User: The target is a YbaB/EbfC family nucleoid-associated protein from Nonomuraea africana. What is its binding site like?

Target sequence: MFDFDPAGMGPEALERIGRRAEDSMRALAAAMENLTELSGEGEAAEGRVRAVVESDGTLRELRFDPRAMRLGSEELAQAATEAVRLAQRAVRERVEESVRGLAALPDDLEAAGRQLDEVREVFSAALAARRR

Starting minibinder: GILIRILEIMIKILELLFILLKLVSKAVEANIEELKEAKEEDDDDKEEIEEAIEWYERFGKKLEKIDKRNQKLAKKVQKEIDKEKNN

This is the structural model for those sequences.
């Protein structure tokens, strides 16, 4: 058994900080993967116009069913605009959801830094007391 | 756009994590140094002190792995930021 821990906080506190670092890395990696793999779809004109956009909002595909050609030019333009807008909304909502877990990390990591200073000071003081 | 904003937030978090990992690594190294000094002075506890040193050394290697992953992810995020600015 690891019995020599003058503060009783060294290994356990460091393990908690290490787990926090690992969890932060996992959240960041998941967010990055989600941002690069997401796409969104939107439809209009009863499915006759479809749009697909990338995670950054860039239009990937705009498709017209042959039946969409029966629409007038203004109706077709409105349908295409709506399909794209809906696809972009779908992506935006997914992107926002995927990064929601990142919101607390800056404060958590800064708090871990402060906690580390305390752990180090307690450890050093305990060893100094032992040497006297 | 919104994508580049999120990527920039991720870079800030990765920078904070890099700083934390450096601080923890320095603390681990300092603890090891102090334990080695205590080991020289205390015959009764030498085995327990050595076990503590080994634990801190293993923990330090774990931190190195996390740091490498952090740096690799930071490069990926920065590459995406650069790509977005060139579009």
């Amino acid at each position: 058994m690891f019995d020599f821990d003058p503060a009783g906080m060294g290994p356990e506190a460091l393990e908690r900080i290490g787990r926090r670092a690992e969890d932060s890395m996992r959240a960041l990696a998941a967010a990055m993967e989600n941002l690069t793999e997401l796409s969104g779809e939107g439809e209009a004109a009863e499915g006759r116009v479809r749009a697909v956009v990338e995670s950054d909002g860039t239009l990937r595909e705009l498709r017209f069913d042959p039946r969409a050609m029966r629409l007038g030019s203004e109706e077709l333009a409105q349908a295409a605009t709506e399909a794209v807008r809906l696809a972009q909304r779908a992506v935006r909502e997914r992107v926002e959801e995927s990064v929601r877990g990142l919101a607390a990390l800056p404060d958590d990591l800064e708090a871990a830094g402060r906690q580390l200073d305390e752990v180090r000071e307690v450890f050093s003081a305990a060893l100094a007391a032992r040497r006297r | 756009g919104i994508l580049i904003r999120i990527l920039e937030i991720m870079i800030k978090i990765l920078e904070l994590l890099f700083i934390l990992l450096k601080l923890v690594s320095k603390a681990v190294e300092a603890n090891i140094e102090e334990l080695k000094e205590a080991k020289e002075e205390d015959d009764d506890d030498k085995e327990e002190i050595e076990e503590a040193i080994e634990w801190y050394e293993r923990f330090g290697k774990k931190l190195e792995k996390i740091d490498k992953r952090n740096q690799k992810l930071a490069k990926k995020v920065q590459k995406e930021i650069d790509k977005e600015k060139n579009n």

Advisor: The site is mostly helical, with nonpolar target residues such as Leu28, Met32, Val99 and Leu116, plus Phe4 on a loop and several charged side chains. The binder lays two helices against it. Every structure, gain, loss and neutral result here is computed, not measured.

User: What does A52R do, in the binder's second helix?

Advisor: Predicted binding is unchanged. Ala52 packs against the target's Phe2, whereas the longer arginine only grazes Phe4 and finds no charged partner. The starting design remains the parent.

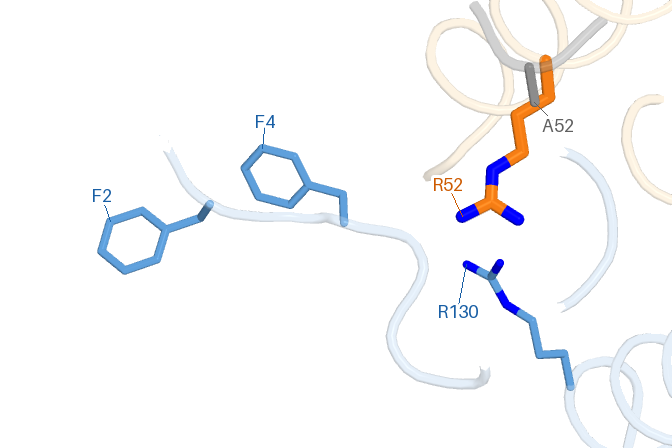
A52R near target Phe2, Phe4 and Arg130, with the old side chain gray, the new one orange and target residues blue. Dashes in these pictures mark polar contacts in a single prediction; only those that persist from model to model count as bonds in the text.

User: And E41P/D45E, at the end of the first helix and in the loop?

Advisor: The calculation shows neither gain nor loss, so the parent stays. Proline gives up Glu41's salt bridge to target Arg131, and Glu45 hardly reaches target Arg130, which Asp45 pairs with. These bridges seem dispensable, perhaps because water competes for exposed charges.

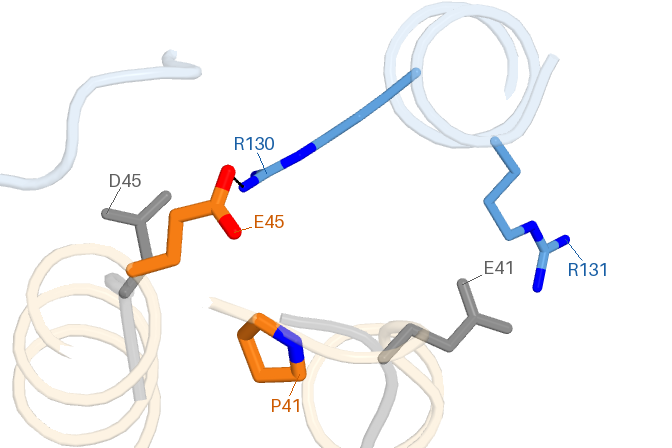
E41P/D45E with target Arg130 and Arg131.

User: How does L16E/D42F fare?

Advisor: It gives a predicted gain and becomes the parent. In the first helix, Leu16 packs against target Pro106 and Leu109, which glutamate only brushes. In the loop, Asp42 scarcely meets target Arg130, while phenylalanine rests against both Arg130 and Arg131. Binder Arg69 also gains a salt bridge to target Glu22. An aromatic ring can suit arginine's flat head and long stem, but the two changes come together, so neither can be credited alone.

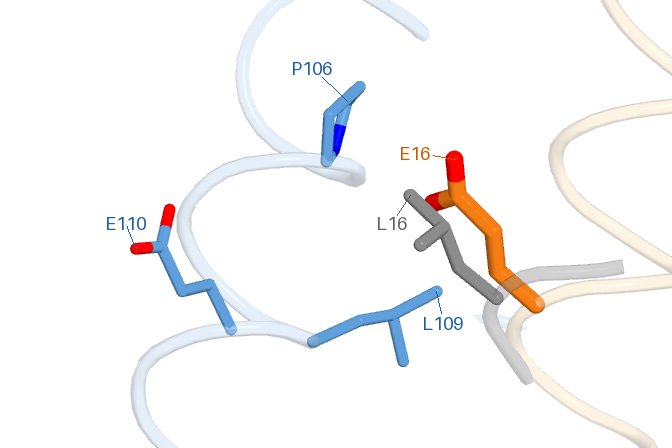
L16E with target Pro106, Leu109 and Glu110.

User: What about M10I, in the first helix?

Advisor: This is computed to be neutral and is not kept. Met10 contacts target Leu28, Ala31, Met32 and Leu102. The shorter, branched isoleucine holds only Leu28 and Leu102, but binder Leu7 now meets Met32, which may compensate.

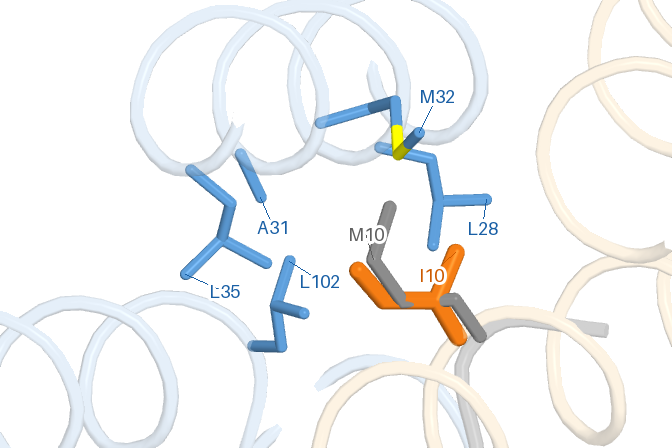
M10I among target Leu28, Ala31, Met32, Leu35 and Leu102.

User: Does E84D matter, near the binder's C-terminus?

Advisor: Predicted binding stays level, and the parent stands. Neither glutamate nor aspartate makes a lasting target contact here, so shortening the acid probably has little to disturb.

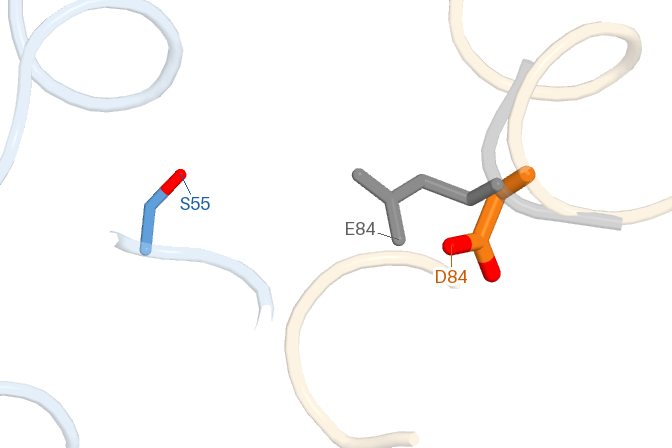
E84D near target Ser55.

User: What happens with M10I/A38L?

Advisor: The calculation has no preference between this mutant and the parent, which stays. Ile10 again lets go of target Ala31 and Met32. Late in the first helix, Ala38 only skims target Leu127 and Arg131, while leucine reaches Phe4 and Arg130. Since M10I alone is neutral, that added packing appears to bring little.

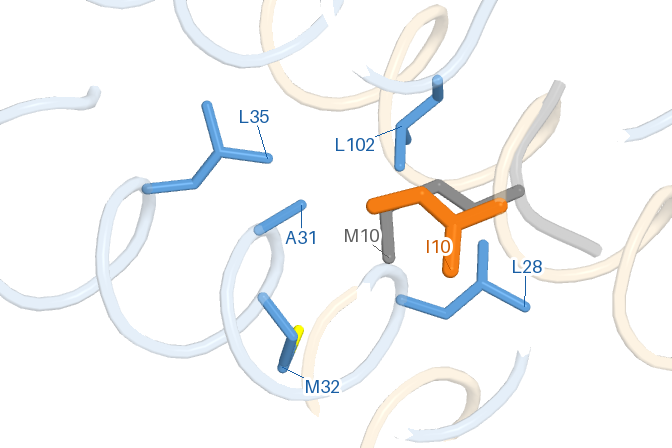
M10I, from M10I/A38L, beside target Leu28, Met32 and Leu102.

User: And L17H, midway along the first helix?

Advisor: That is a large predicted loss, and the parent keeps its leucine. Leu17 nestles among target Ala21, Met25 and Leu109. Histidine retains Met25 and Leu109 and hydrogen-bonds to target Ser24, but loses Ala21. The likely problem is burying a polar ring in a nonpolar pocket, a cost the hydrogen bond does not repay.

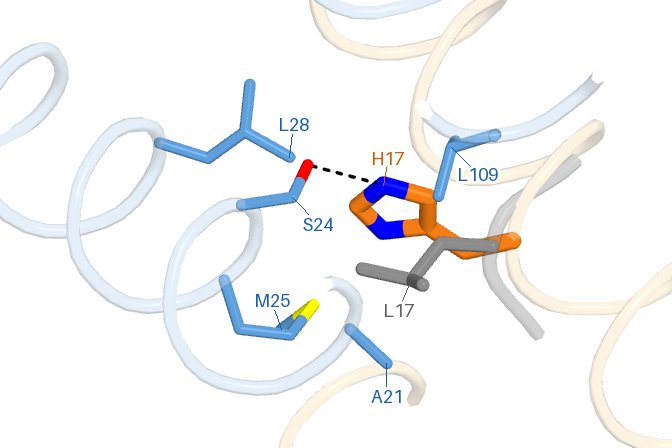
L17H with target Ala21, Ser24, Met25, Leu28 and Leu109.

User: What does A30E do, farther along that helix?

Advisor: It leaves predicted binding where it is and is not adopted. Ala30 is only just in contact with target Arg120, and glutamate forms a salt bridge with it. The attraction may merely offset the cost of drawing both charges out of water.

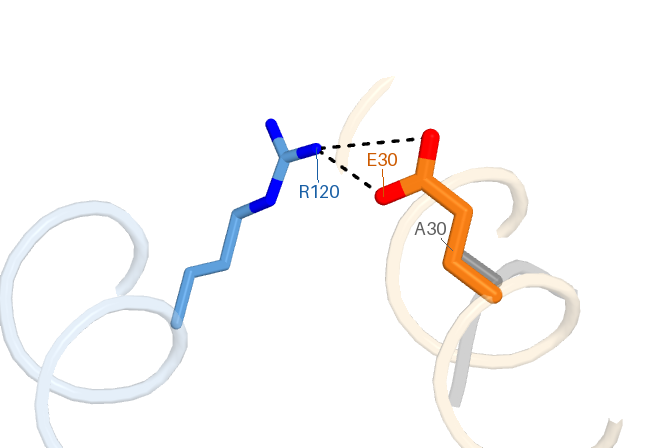
A30E with target Arg120.

User: How about V24E, in the same helix?

Advisor: The calculation disfavors it, so valine stays. Val24 packs against target Leu116. Glutamate touches target Leu14 and Ile17 as well, while binder Trp55 loses its contact with Leu14. These neighbors are all nonpolar, so the extra reach probably strands a charge without a partner.

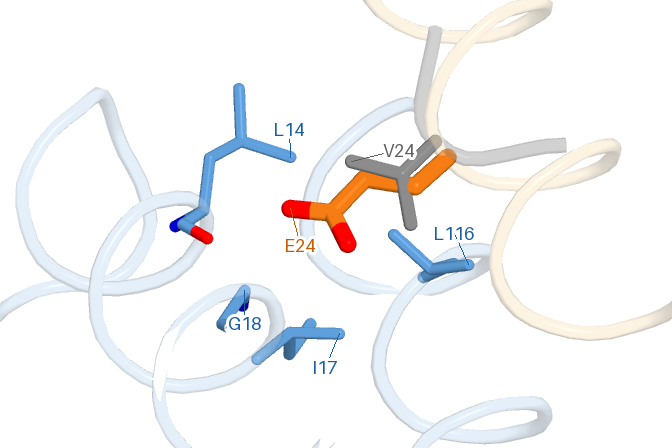
V24E among target Leu14, Ile17, Gly18 and Leu116.

User: Back at position 52, what about A52S?

Advisor: There is no predicted shift, and the parent is retained. Ala52 sits against target Pro6 in this parent, and serine does the same. Binder Leu35 loses touch with target Phe4, at no evident cost.

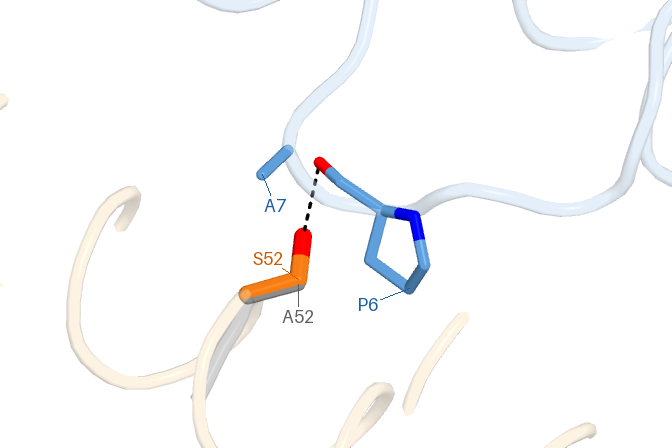
A52S beside target Pro6 and Ala7.

User: What is the result for I6A, early in the first helix?

Advisor: Predicted binding is improved, and this mutant is the new parent. Ile6 packs against target Val95 and Val99, whereas alanine only brushes them and Leu35. Around it, binder Ile2 gains contact with target Arg92, Leu3 with Ser55, and Ile9 with Val99, although Met10 loses Leu102. The smaller side chain may let this end of the helix settle more comfortably.

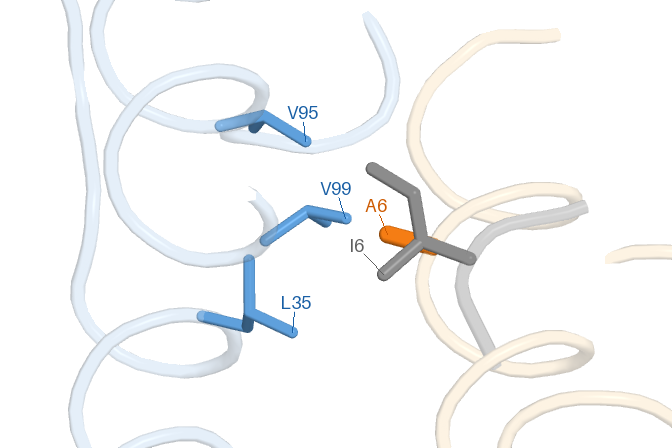
I6A with target Leu35, Val95 and Val99.

User: And A38L/A52M?

Advisor: The pair is neutral in the calculation and is not carried forward. Leu38 again reaches target Phe4 and Arg130. Met52 also meets Phe4, where the parent's alanine has no stable contact. More bulk around this target loop seems to add little.

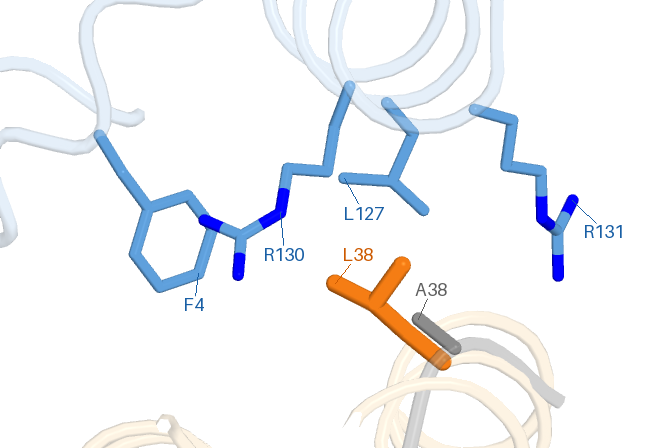
A38L, from A38L/A52M, with target Phe4, Leu127, Arg130 and Arg131.

User: What comes of L23F/K76L, one change in each helix?

Advisor: Predicted binding holds steady, so the parent stays. Leucine and phenylalanine at binder position 23 both just graze target Leu116, as lysine and leucine at 76 do target Met32. Both positions appear too peripheral for a greasier side chain to help.

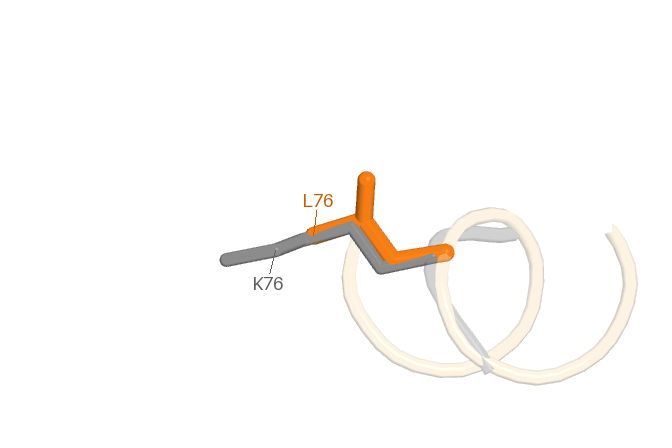
K76L, from L23F/K76L, with no target residue close enough to be drawn.

User: How does I2S/V24L compare?

Advisor: It is computed to be on a par with the parent and is set aside. Ile2 contacts target Arg92, Val95 and Glu96, and serine keeps only Arg92. Leu24 preserves valine's contact with target Leu116 and adds Ile17. Binder Trp55 loses target Leu14, as with V24E, suggesting that charge is glutamate's main problem there, though I2S clouds the comparison.

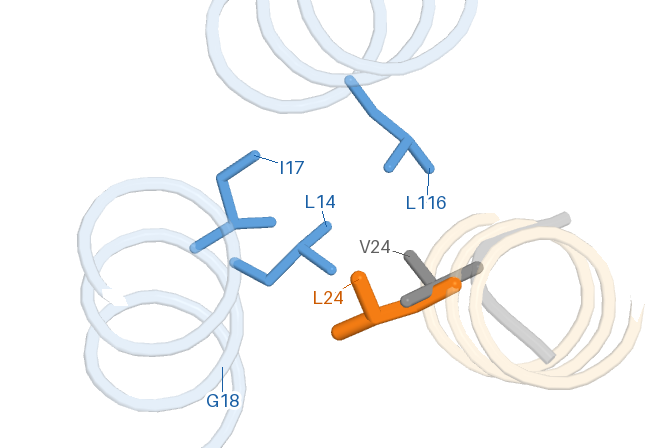
V24L, from I2S/V24L, with target Leu14, Ile17, Gly18 and Leu116.

User: What about A6W/L21M, both in the first helix?

Advisor: This mutant is computed to be unfavorable, and the parent remains. Unlike Ala6, tryptophan packs against target Val99, and binder Ile9 loses that contact. Met21 sits against target Ala21, which Leu21 hardly reaches. Crowding at position 6 would fit the I6A result, but L21M could also contribute.

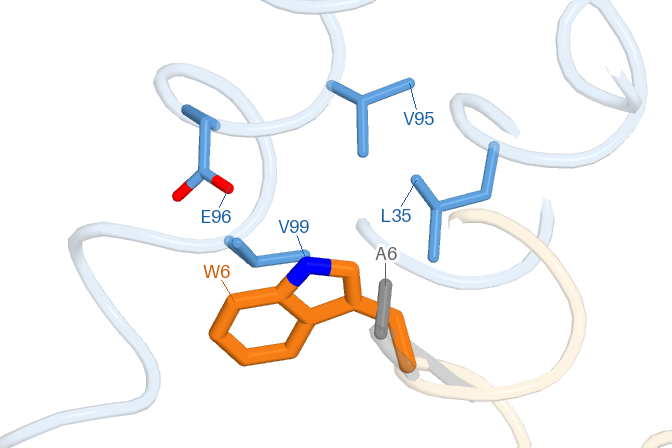
A6W, from A6W/L21M, with target Leu35, Val95, Glu96 and Val99.

User: What does E34Q/R69E do, in the first and second helices?

Advisor: Predicted binding is unaltered, and neither change is kept. Gln34 lies against target Phe123 and Leu127 just as Glu34 does. Glu69 loses arginine's salt bridge with target Glu22 but still touches Met25, so the charge here seems to matter little.

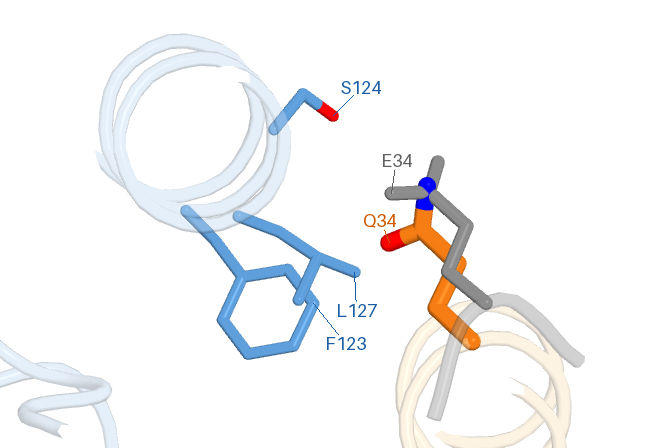
E34Q, from E34Q/R69E, with target Phe123, Ser124 and Leu127.

User: And E34Q/R69Q?

Advisor: The calculation finds no real difference, so the parent stands. Gln34 keeps the same contacts, and Gln69 retains target Met25 without the bridge to Glu22. Alongside Gln34, acidic and neutral replacements for Arg69 fare alike, which suggests that bridge is optional.

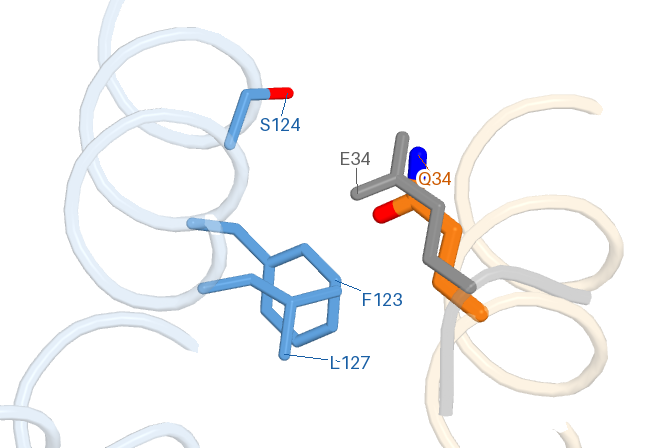
E34Q, from E34Q/R69Q, with target Phe123, Ser124 and Leu127.

User: Which design is best overall?

Advisor: The one carrying I6A/L16E/D42F, which has a confidently modelled interface and a large predicted gain over the start.

Final sequence: GILIRALEIMIKILEELFILLKLVSKAVEANIEELKEAKEEFDDDKEEIEEAIEWYERFGKKLEKIDKRNQKLAKKVQKEIDKEKNN

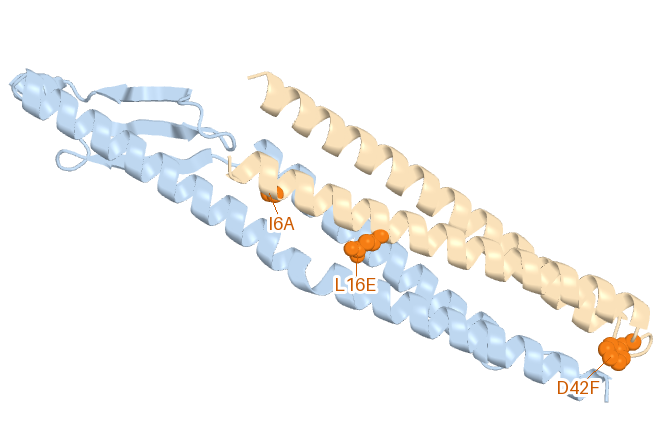
The whole final complex, with the target pale blue, the binder pale orange and side chains that differ from the start as orange spheres.

User: What does this target want from a binder?

Advisor: The predictions favor a nonpolar stripe along the first helix. The clearest case is binder Leu17, against target Ala21, Met25 and Leu109. Position 24 suits valine, and apparently leucine, against target Leu116, while position 10 takes methionine or isoleucine against target Leu28. Binder Ile13, Leu35, Trp55, Phe59 and Leu73 also line the modelled interface, though no mutant tests them.

At binder position 6, facing target Val95 and Val99, a small alanine is favored. Glu16 and Phe42 are favored as a pair, with the ring against target Arg130 and Arg131. Position 52 tolerates varied side chains, and the salt bridges added or removed at positions 30, 41, 45 and 69 make little predicted difference.

The calculations argue against a polar ring at 17, a negative charge at 24 and bulk at 6. They also give no reason to chase contacts for their own sake, since Glu24 touches more of the target than valine and is predicted to bind less well.